Researcher: The target is the bacillithiol system redox-active protein YtxJ from Bacillaceae.

Target sequence: MIKLISSEREWEELIQEQTTFFVLKHSLTCPISSNAKREYERFSEKSETPCYLLHVQEARQLSNLIQTKYKVRHESPQALCFKQKKAVWHASHHNITEKALQNVVKEL

Starting nanobody: EVQLVESGGGLVQPGGSLRLSCTASGMKYERYLIGWYRQAPGNQRELAATIFSLGNTDYADSVKGRFTISRDKNTVYLQMNSLKPEDTAVYYCHLVVIIGALNYTEYWGQGTQVTVSS

Predicted complex (target, then binder):
């Protein structure tokens, strides 16, 4: 199940509680995002790795924090994988596929 | 049963100003984005400006500093200053209602023409 996060406080709790997780940055104003959302949803239904989502327009401060703290240029849609408090993988736009996400889990 | 009614379009000289309004009737939700997309002839529809119900705004680079979006209850306004011929387009009110992480609904207005011509 995909869980919504919106705030820096929710992020800090997540980082402390989860060793490995995915997050999708999803834009509500970008028409391309629906394919990435569908791919991510399919992945999340089959994966034991926790899956999170933020809406960029609602969670702008959190989205910016992810870019600045972890040095990953912001894009939307963008999927990231975190392991042990570090961003270890990311992909954007049409590169966000169920297969790509599955391959990340395989290499953890 | 959300309906979007736009007004305020028209013909204006370069350098002039227009103010668009969009009223969302039947609006019962607290978490939403409302704003404006525009489509010039031969182009894809593109974001001009949007405002989240809790105040965050986004603008296309092409309108920053010239356009200002604001909201009063269920009416959103787009103040368009220093208008250029390239701002000529049909402007569509756009509403996104956020229900959950995977659930949101989009609504579009019928559009209002803005023409900037000398």
């Amino acid at each position: 199940m995909i869980k919504l996060i919106s705030s820096e406080r929710e992020w800090e709790e997540l980082i402390q509680e989860q060793t490995t997780f995915f997050v999708l940055k999803h834009s509500l104003t970008c028409p391309i995002s629906s394919n990435a959302k569908r791919e991510y949803e399919r992945f999340s239904e089959k994966s034991e790795t926790p899956c999170y989502l933020l809406h960029v327009q609602e969670a702008r401060q959190l989205s910016n924090l992810i870019q600045t703290k972890y040095k990953v240029r912001h894009e939307s849609p963008q999927a990231l994988c975190f392991k042990q408090k570090k961003a270890v993988w990311h992909a954007s736009h049409h590169n966000i596929t169920e297969k790509a996400l599955q391959n990340v889990v395989k290499e953890l | 049963e959300v309906q979007l009614v736009e007004s305020g379009g028209g013909l204006v000289q370069p350098g002039g100003s227009l103010r668009l309004s969009c009223t969302a009737s039947g609006m019962k939700y607290e978490r939403y984005l409302i704003g404006w997309y525009r489509q010039a002839p031969g182009n894809q529809r593109e974001l001009a400006a949007t405002i989240f119900s809790l105040g965050n705004t986004d603008y296309a680079d092409s309108v920053k500093g010239r356009f200002t979006i604001s909201r009063d209850k269920n009416t959103v306004y787009l103040q368009m200053n220093s208008l250029k011929p390239e701002d000529t387009a049909v402007y569509y009110c756009h509403l996104v209602v956020i229900i959950g992480a995977l659930n949101y609904t989009e609504y579009w207005g019928q559009g209002t023409q803005v023409t900037v011509s000398s």

Modeller: Every structure and binding effect discussed here is computed, not measured.

Researcher: Numbering each chain sequentially, binder L102 in CDR3 rests against target I2, K37 and E41. What does L102→P do?

Modeller: Predicted affinity falls, so leucine stays. No reliable pose emerges, but proline may distort the loop.

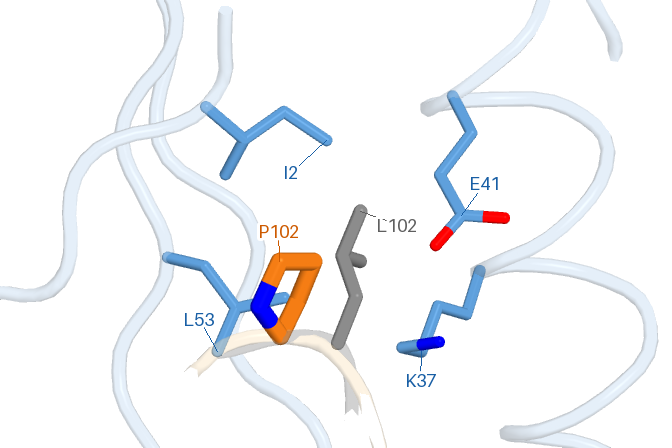
L102→P near target I2, K37 and E41, with the old side chain gray, the new one orange and target residues blue. Throughout, dashed lines are the polar contacts of just the one model drawn; the text follows the consensus of the predictions, so the two can differ.

Researcher: Binder D58 in CDR2 forms a salt bridge with target R60. What about D58→W?

Modeller: The calculation disfavors it, and the starting design stands. The mutant's placement is uncertain; tryptophan may be too bulky or hydrophobic here.

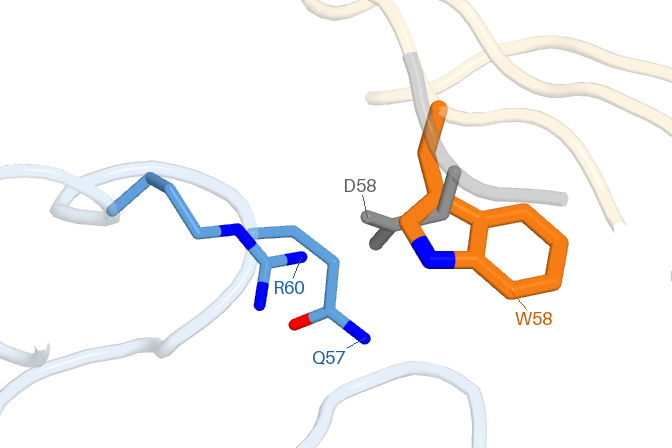
D58→W with target Q57 and R60.

Researcher: And Y104→E, where the CDR3 tyrosine leans on target L28?

Modeller: Predicted affinity rises, making this the best design so far. Glutamate hydrogen-bonds to target H26 and forms a salt bridge with K37, which probably outweighs losing binder A101's backbone hydrogen bond to target H55.

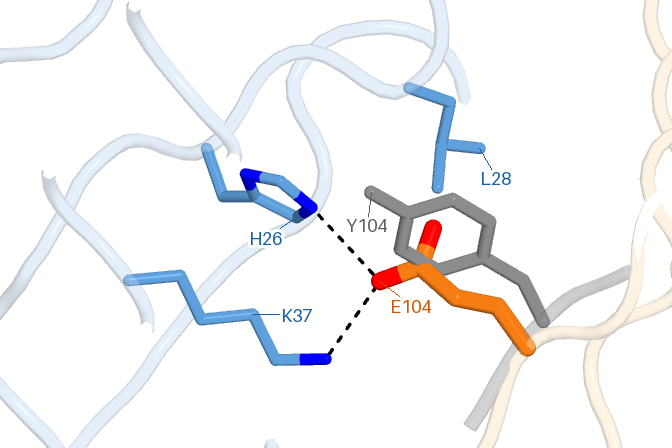
Y104→E with target H26, L28 and K37.

Researcher: Binder E106 in CDR3 has no stable target contact. How does adding E106→H fare?

Modeller: It is predicted to be helpful and is carried forward. Histidine only grazes target L28, so contacts explain little; removing a negative charge near binder E104 might contribute.

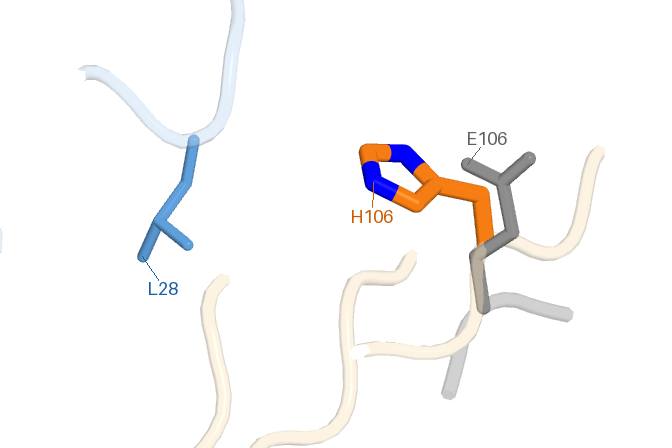
E106→H with target L28.

Researcher: What if D58→L replaces the aspartate paired with target R60?

Modeller: Predicted affinity is far lower, so aspartate remains. Without a dependable pose, I can only suggest that a hydrophobic side chain suits this polar spot poorly.

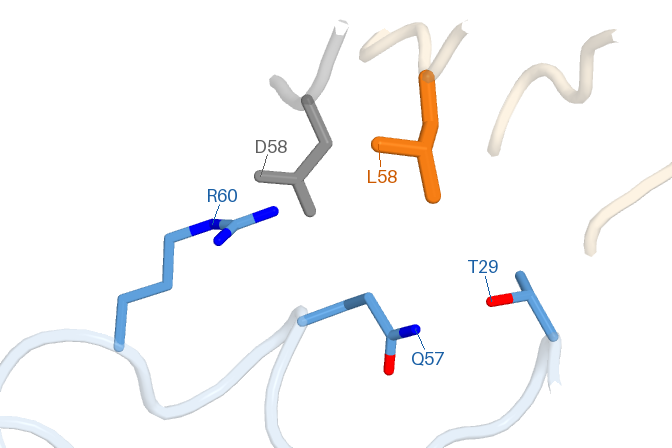
D58→L with target T29, Q57 and R60.

Researcher: Binder N56 in CDR2 hydrogen-bonds to the backbone of target Q57. What happens with N56→W?

Modeller: It is predicted to be very harmful and is dropped. Tryptophan lies against target R60, but the hydrogen bond goes, as does binder D58's salt bridge. The large ring probably disturbs a close polar fit.

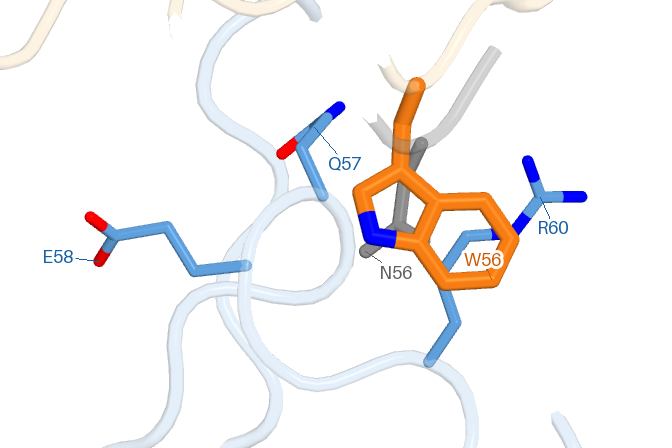
N56→W with target Q57, E58 and R60.

Researcher: In CDR3, A101 lightly contacts target L4 and H55. What of A101→Q?

Modeller: That is predicted to diminish binding, so alanine stays. Glutamine settles against target L4, while binder I98 loses contact with target H55. The longer side chain may displace the loop.

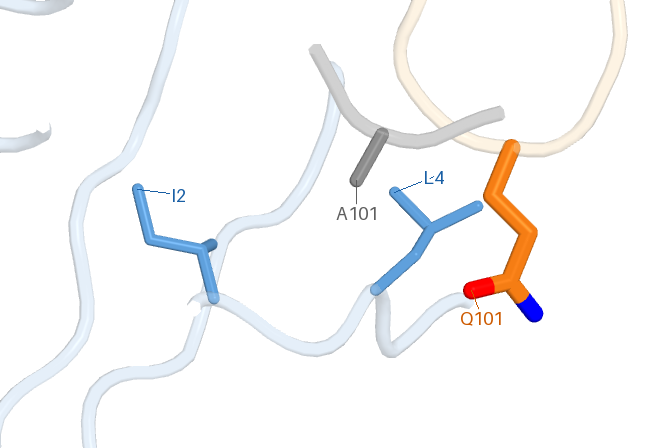
A101→Q with target I2 and L4.

Researcher: Binder L54 in CDR2 makes no lasting contact with the target. What does L54→N bring?

Modeller: Predicted affinity rises sharply, and the mutation joins Y104→E and E106→H in the best design so far. Binder N54 and N56 both gain hydrogen bonds to the backbone of target E58, so the new amide plausibly anchors CDR2. Binder A101 also meets target I2 and regains its backbone bond to H55.

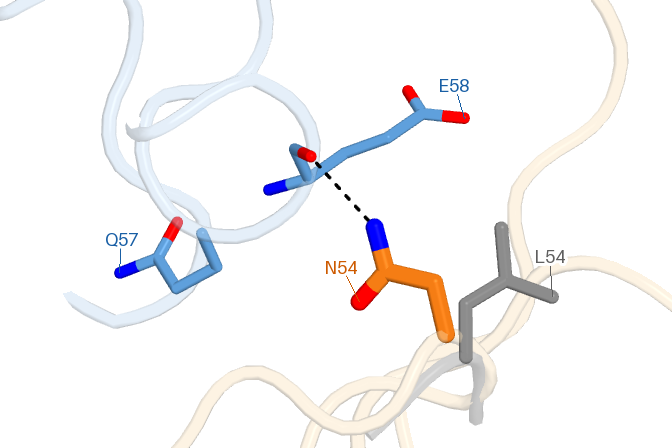
L54→N with target Q57 and E58.

Researcher: Binder E104 has its hydrogen bond to target H26 and salt bridge to K37. How does E104→F compare?

Modeller: The calculation strongly disfavors it, so glutamate is kept. Phenylalanine sits against target H26, L28 and K37, but packing apparently cannot replace the two polar interactions.

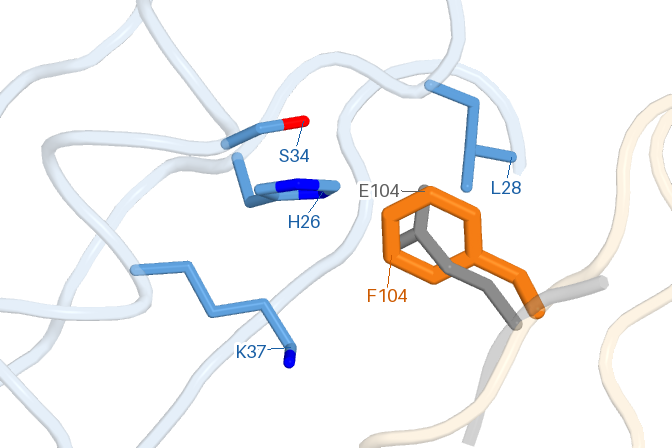
E104→F with target H26, L28 and K37.

Researcher: In CDR1, R31 forms a salt bridge with target E58. What follows from R31→D?

Modeller: Predicted affinity falls steeply, and arginine stays. Aspartate puts a negative charge beside target E58, probably turning attraction into repulsion.

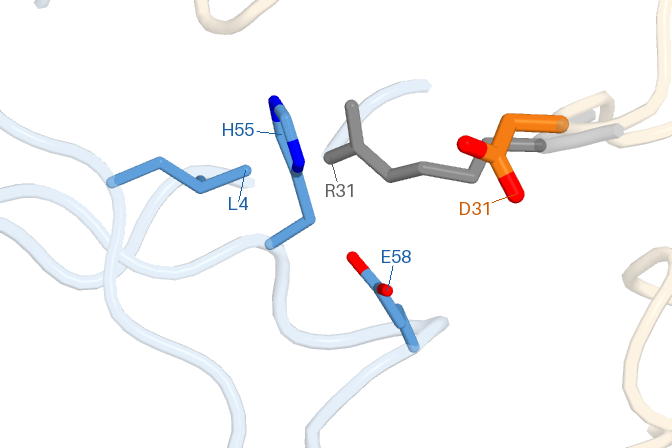
R31→D with target L4, H55 and E58.

Researcher: And E104→L, replacing the glutamate that engages target H26 and K37?

Modeller: It is predicted to diminish binding greatly and is set aside. Leucine contacts only target L28, again suggesting that hydrophobic contact is a poor trade for glutamate's bonds.

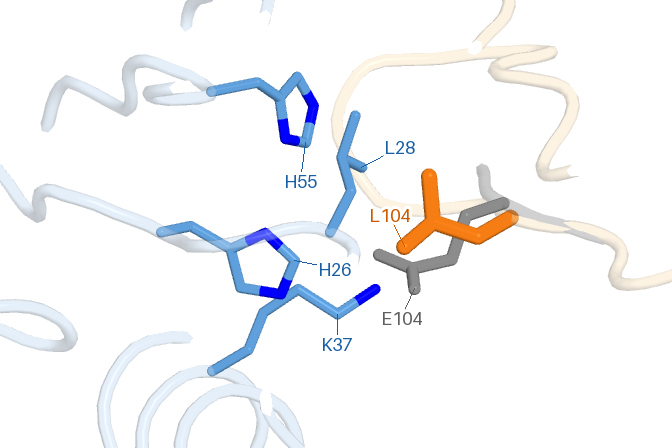
E104→L with target H26, L28 and K37.

Researcher: Binder V96 in CDR3 sits against target L28. What is the effect of V96→A?

Modeller: Predicted affinity is lower, so valine remains. Alanine hardly reaches target L28, and binder A101 loses its hold on target I2, L4 and H55. Valine's branches probably fill space that a single methyl cannot.

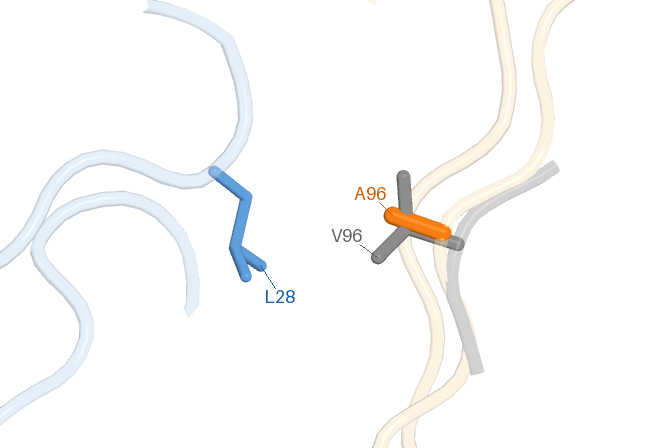
V96→A with target L28.

Researcher: Nearby, binder I98 contacts target L28 and H55. What about I98→T?

Modeller: This mutation is predicted to be harmful and is not kept. Threonine touches both residues too, while target H55 gains a hydrogen bond from binder R31 and loses the one with A101. The contacts give no clear explanation, though a smaller, more polar side chain may cover target L28 less well.

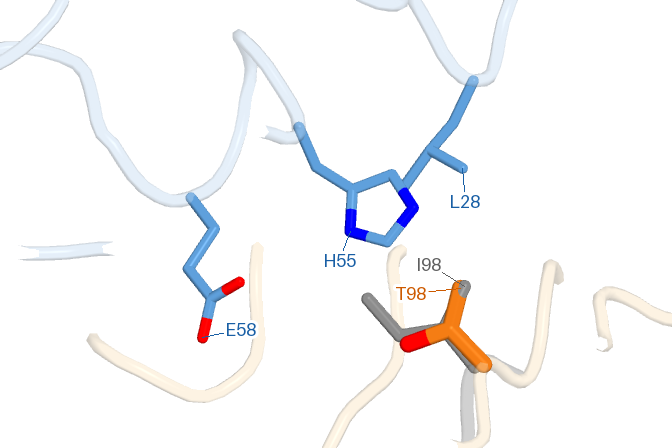
I98→T with target L28, H55 and E58.

Researcher: Binder N56 now hydrogen-bonds to the backbones of target Q57 and E58 and rests on R60. How does N56→D do?

Modeller: Predicted affinity is much lower, so asparagine stays. Aspartate gains a salt bridge with target R60 but loses both backbone bonds, probably because it lacks the amide's hydrogen-bond donor.

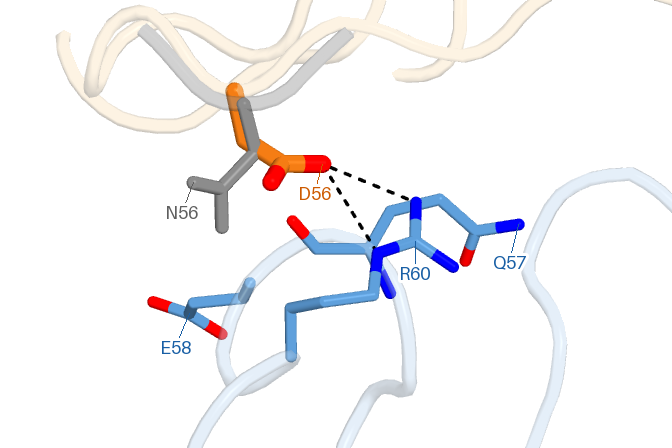
N56→D with target Q57, E58 and R60.

Researcher: E104→Y restores the starting residue in place of the glutamate bonded to target H26 and K37. What happens in this background?

Modeller: It is heavily disfavored by the calculation, and glutamate remains. Tyrosine contacts target H26, L28, K37 and H55 and hydrogen-bonds to H55. Touching more residues seems to be worth less here than a well-placed charge.

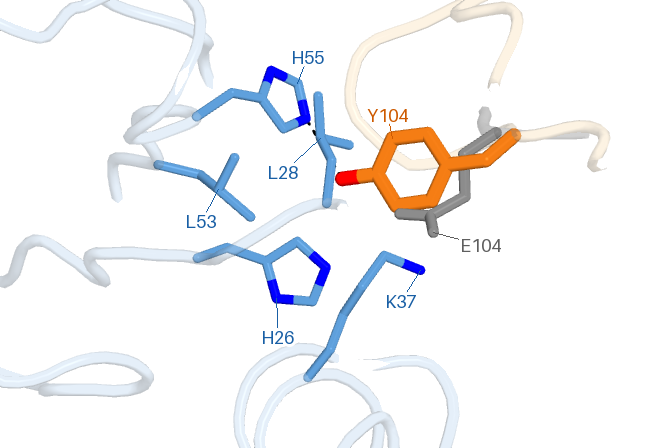
E104→Y with target H26, L28, K37 and H55.

Researcher: What does R31→H do, given the arginine's salt bridge to target E58?

Modeller: A large fall in affinity is predicted, so arginine is retained. Histidine touches target E58 and hydrogen-bonds to it, but being shorter and mostly neutral, it probably cannot match the charge pair.

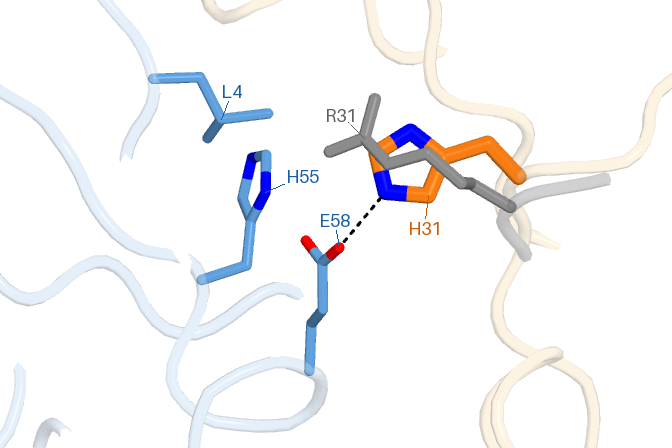
R31→H with target L4, H55 and E58.

Researcher: And N56→F, at the asparagine that bonds to the target's Q57 and E58 backbone and contacts R60?

Modeller: That is predicted to be severely harmful and is discarded. The ring only skims target Q57 and R60 and cannot make those hydrogen bonds. Binder N54 also loses its bond to target E58, suggesting that the two asparagines support each other.

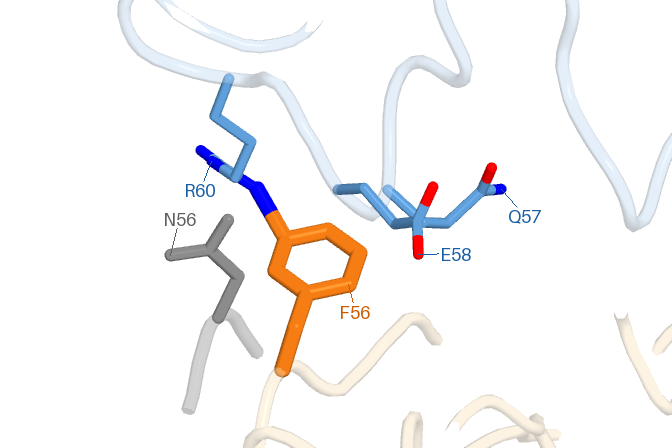
N56→F with target Q57, E58 and R60.

Researcher: Binder G100 in CDR3 just brushes target L4 and H55. What comes of G100→F?

Modeller: Predicted affinity falls, so glycine stays. Phenylalanine finds no stable target contact, and neighboring A101 loses its contacts with target I2, L4 and H55. The loop may need glycine's small size or flexibility.

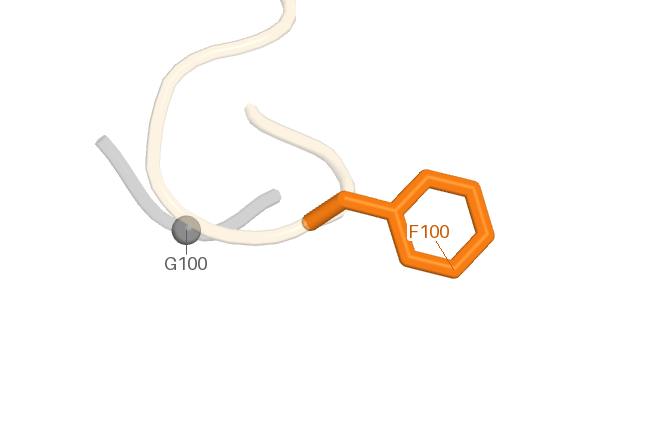
G100→F, with the old binder laid onto the new pose.

Researcher: What about D58→S, at the aspartate that pairs with target R60?

Modeller: It is predicted to be harmless but brings no clear gain, so aspartate is kept. Serine scarcely touches target R60, which suggests the salt bridge is dispensable. The penalties for tryptophan and leucine therefore more likely reflect bulk or hydrophobicity.

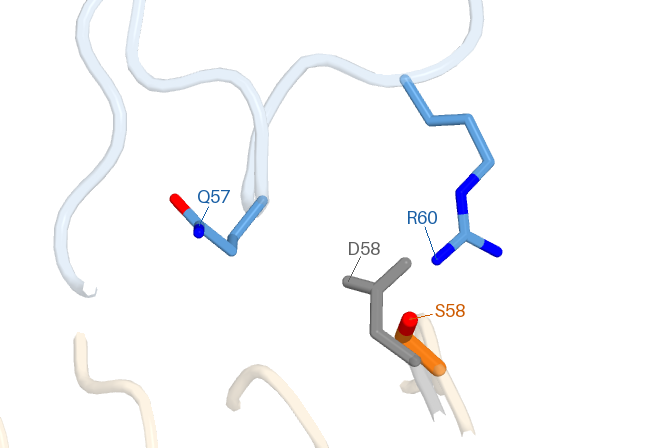
D58→S with target Q57 and R60.

Researcher: Which design is best overall?

Modeller: The one combining L54→N, Y104→E and E106→H. Its predicted affinity is far higher than the starting design's, and its interface is modelled with confidence.

Final sequence: EVQLVESGGGLVQPGGSLRLSCTASGMKYERYLIGWYRQAPGNQRELAATIFSNGNTDYADSVKGRFTISRDKNTVYLQMNSLKPEDTAVYYCHLVVIIGALNETHYWGQGTQVTVSS

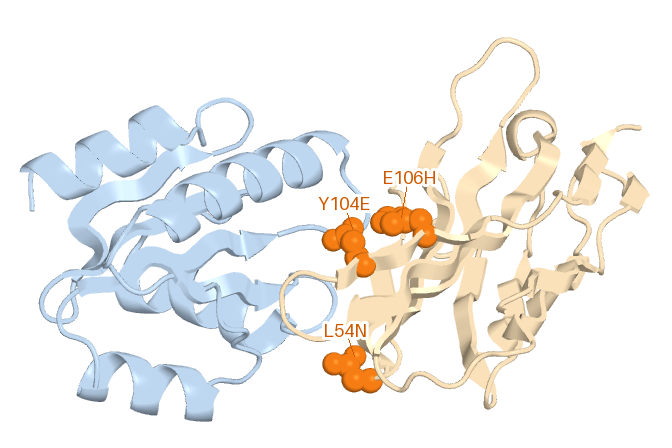
The final complex, with the target pale blue, the binder pale orange and side chains that differ from the start as orange spheres.

Researcher: What does this target want from a binder?

Modeller: The predictions favor two charge pairs: binder R31 with target E58, and binder E104 with target K37, backed by a hydrogen bond to H26. They also favor asparagines at binder positions 54 and 56, bonding to the target backbone at Q57 and E58.

Target L28 is best covered by branched hydrophobic residues, binder V96 and I98. Further along CDR3, the calculation prefers small G100 and A101, leucine over proline at 102, and histidine over glutamate at 106. Binder L33 and F52 also line the interface, though no mutant tests them.

At binder position 58, small polar aspartate or serine serves. The predictions argue against large hydrophobic residues there, rings or an acid at 56, trading away the charges at 31 and 104, and added bulk at 100 or 101.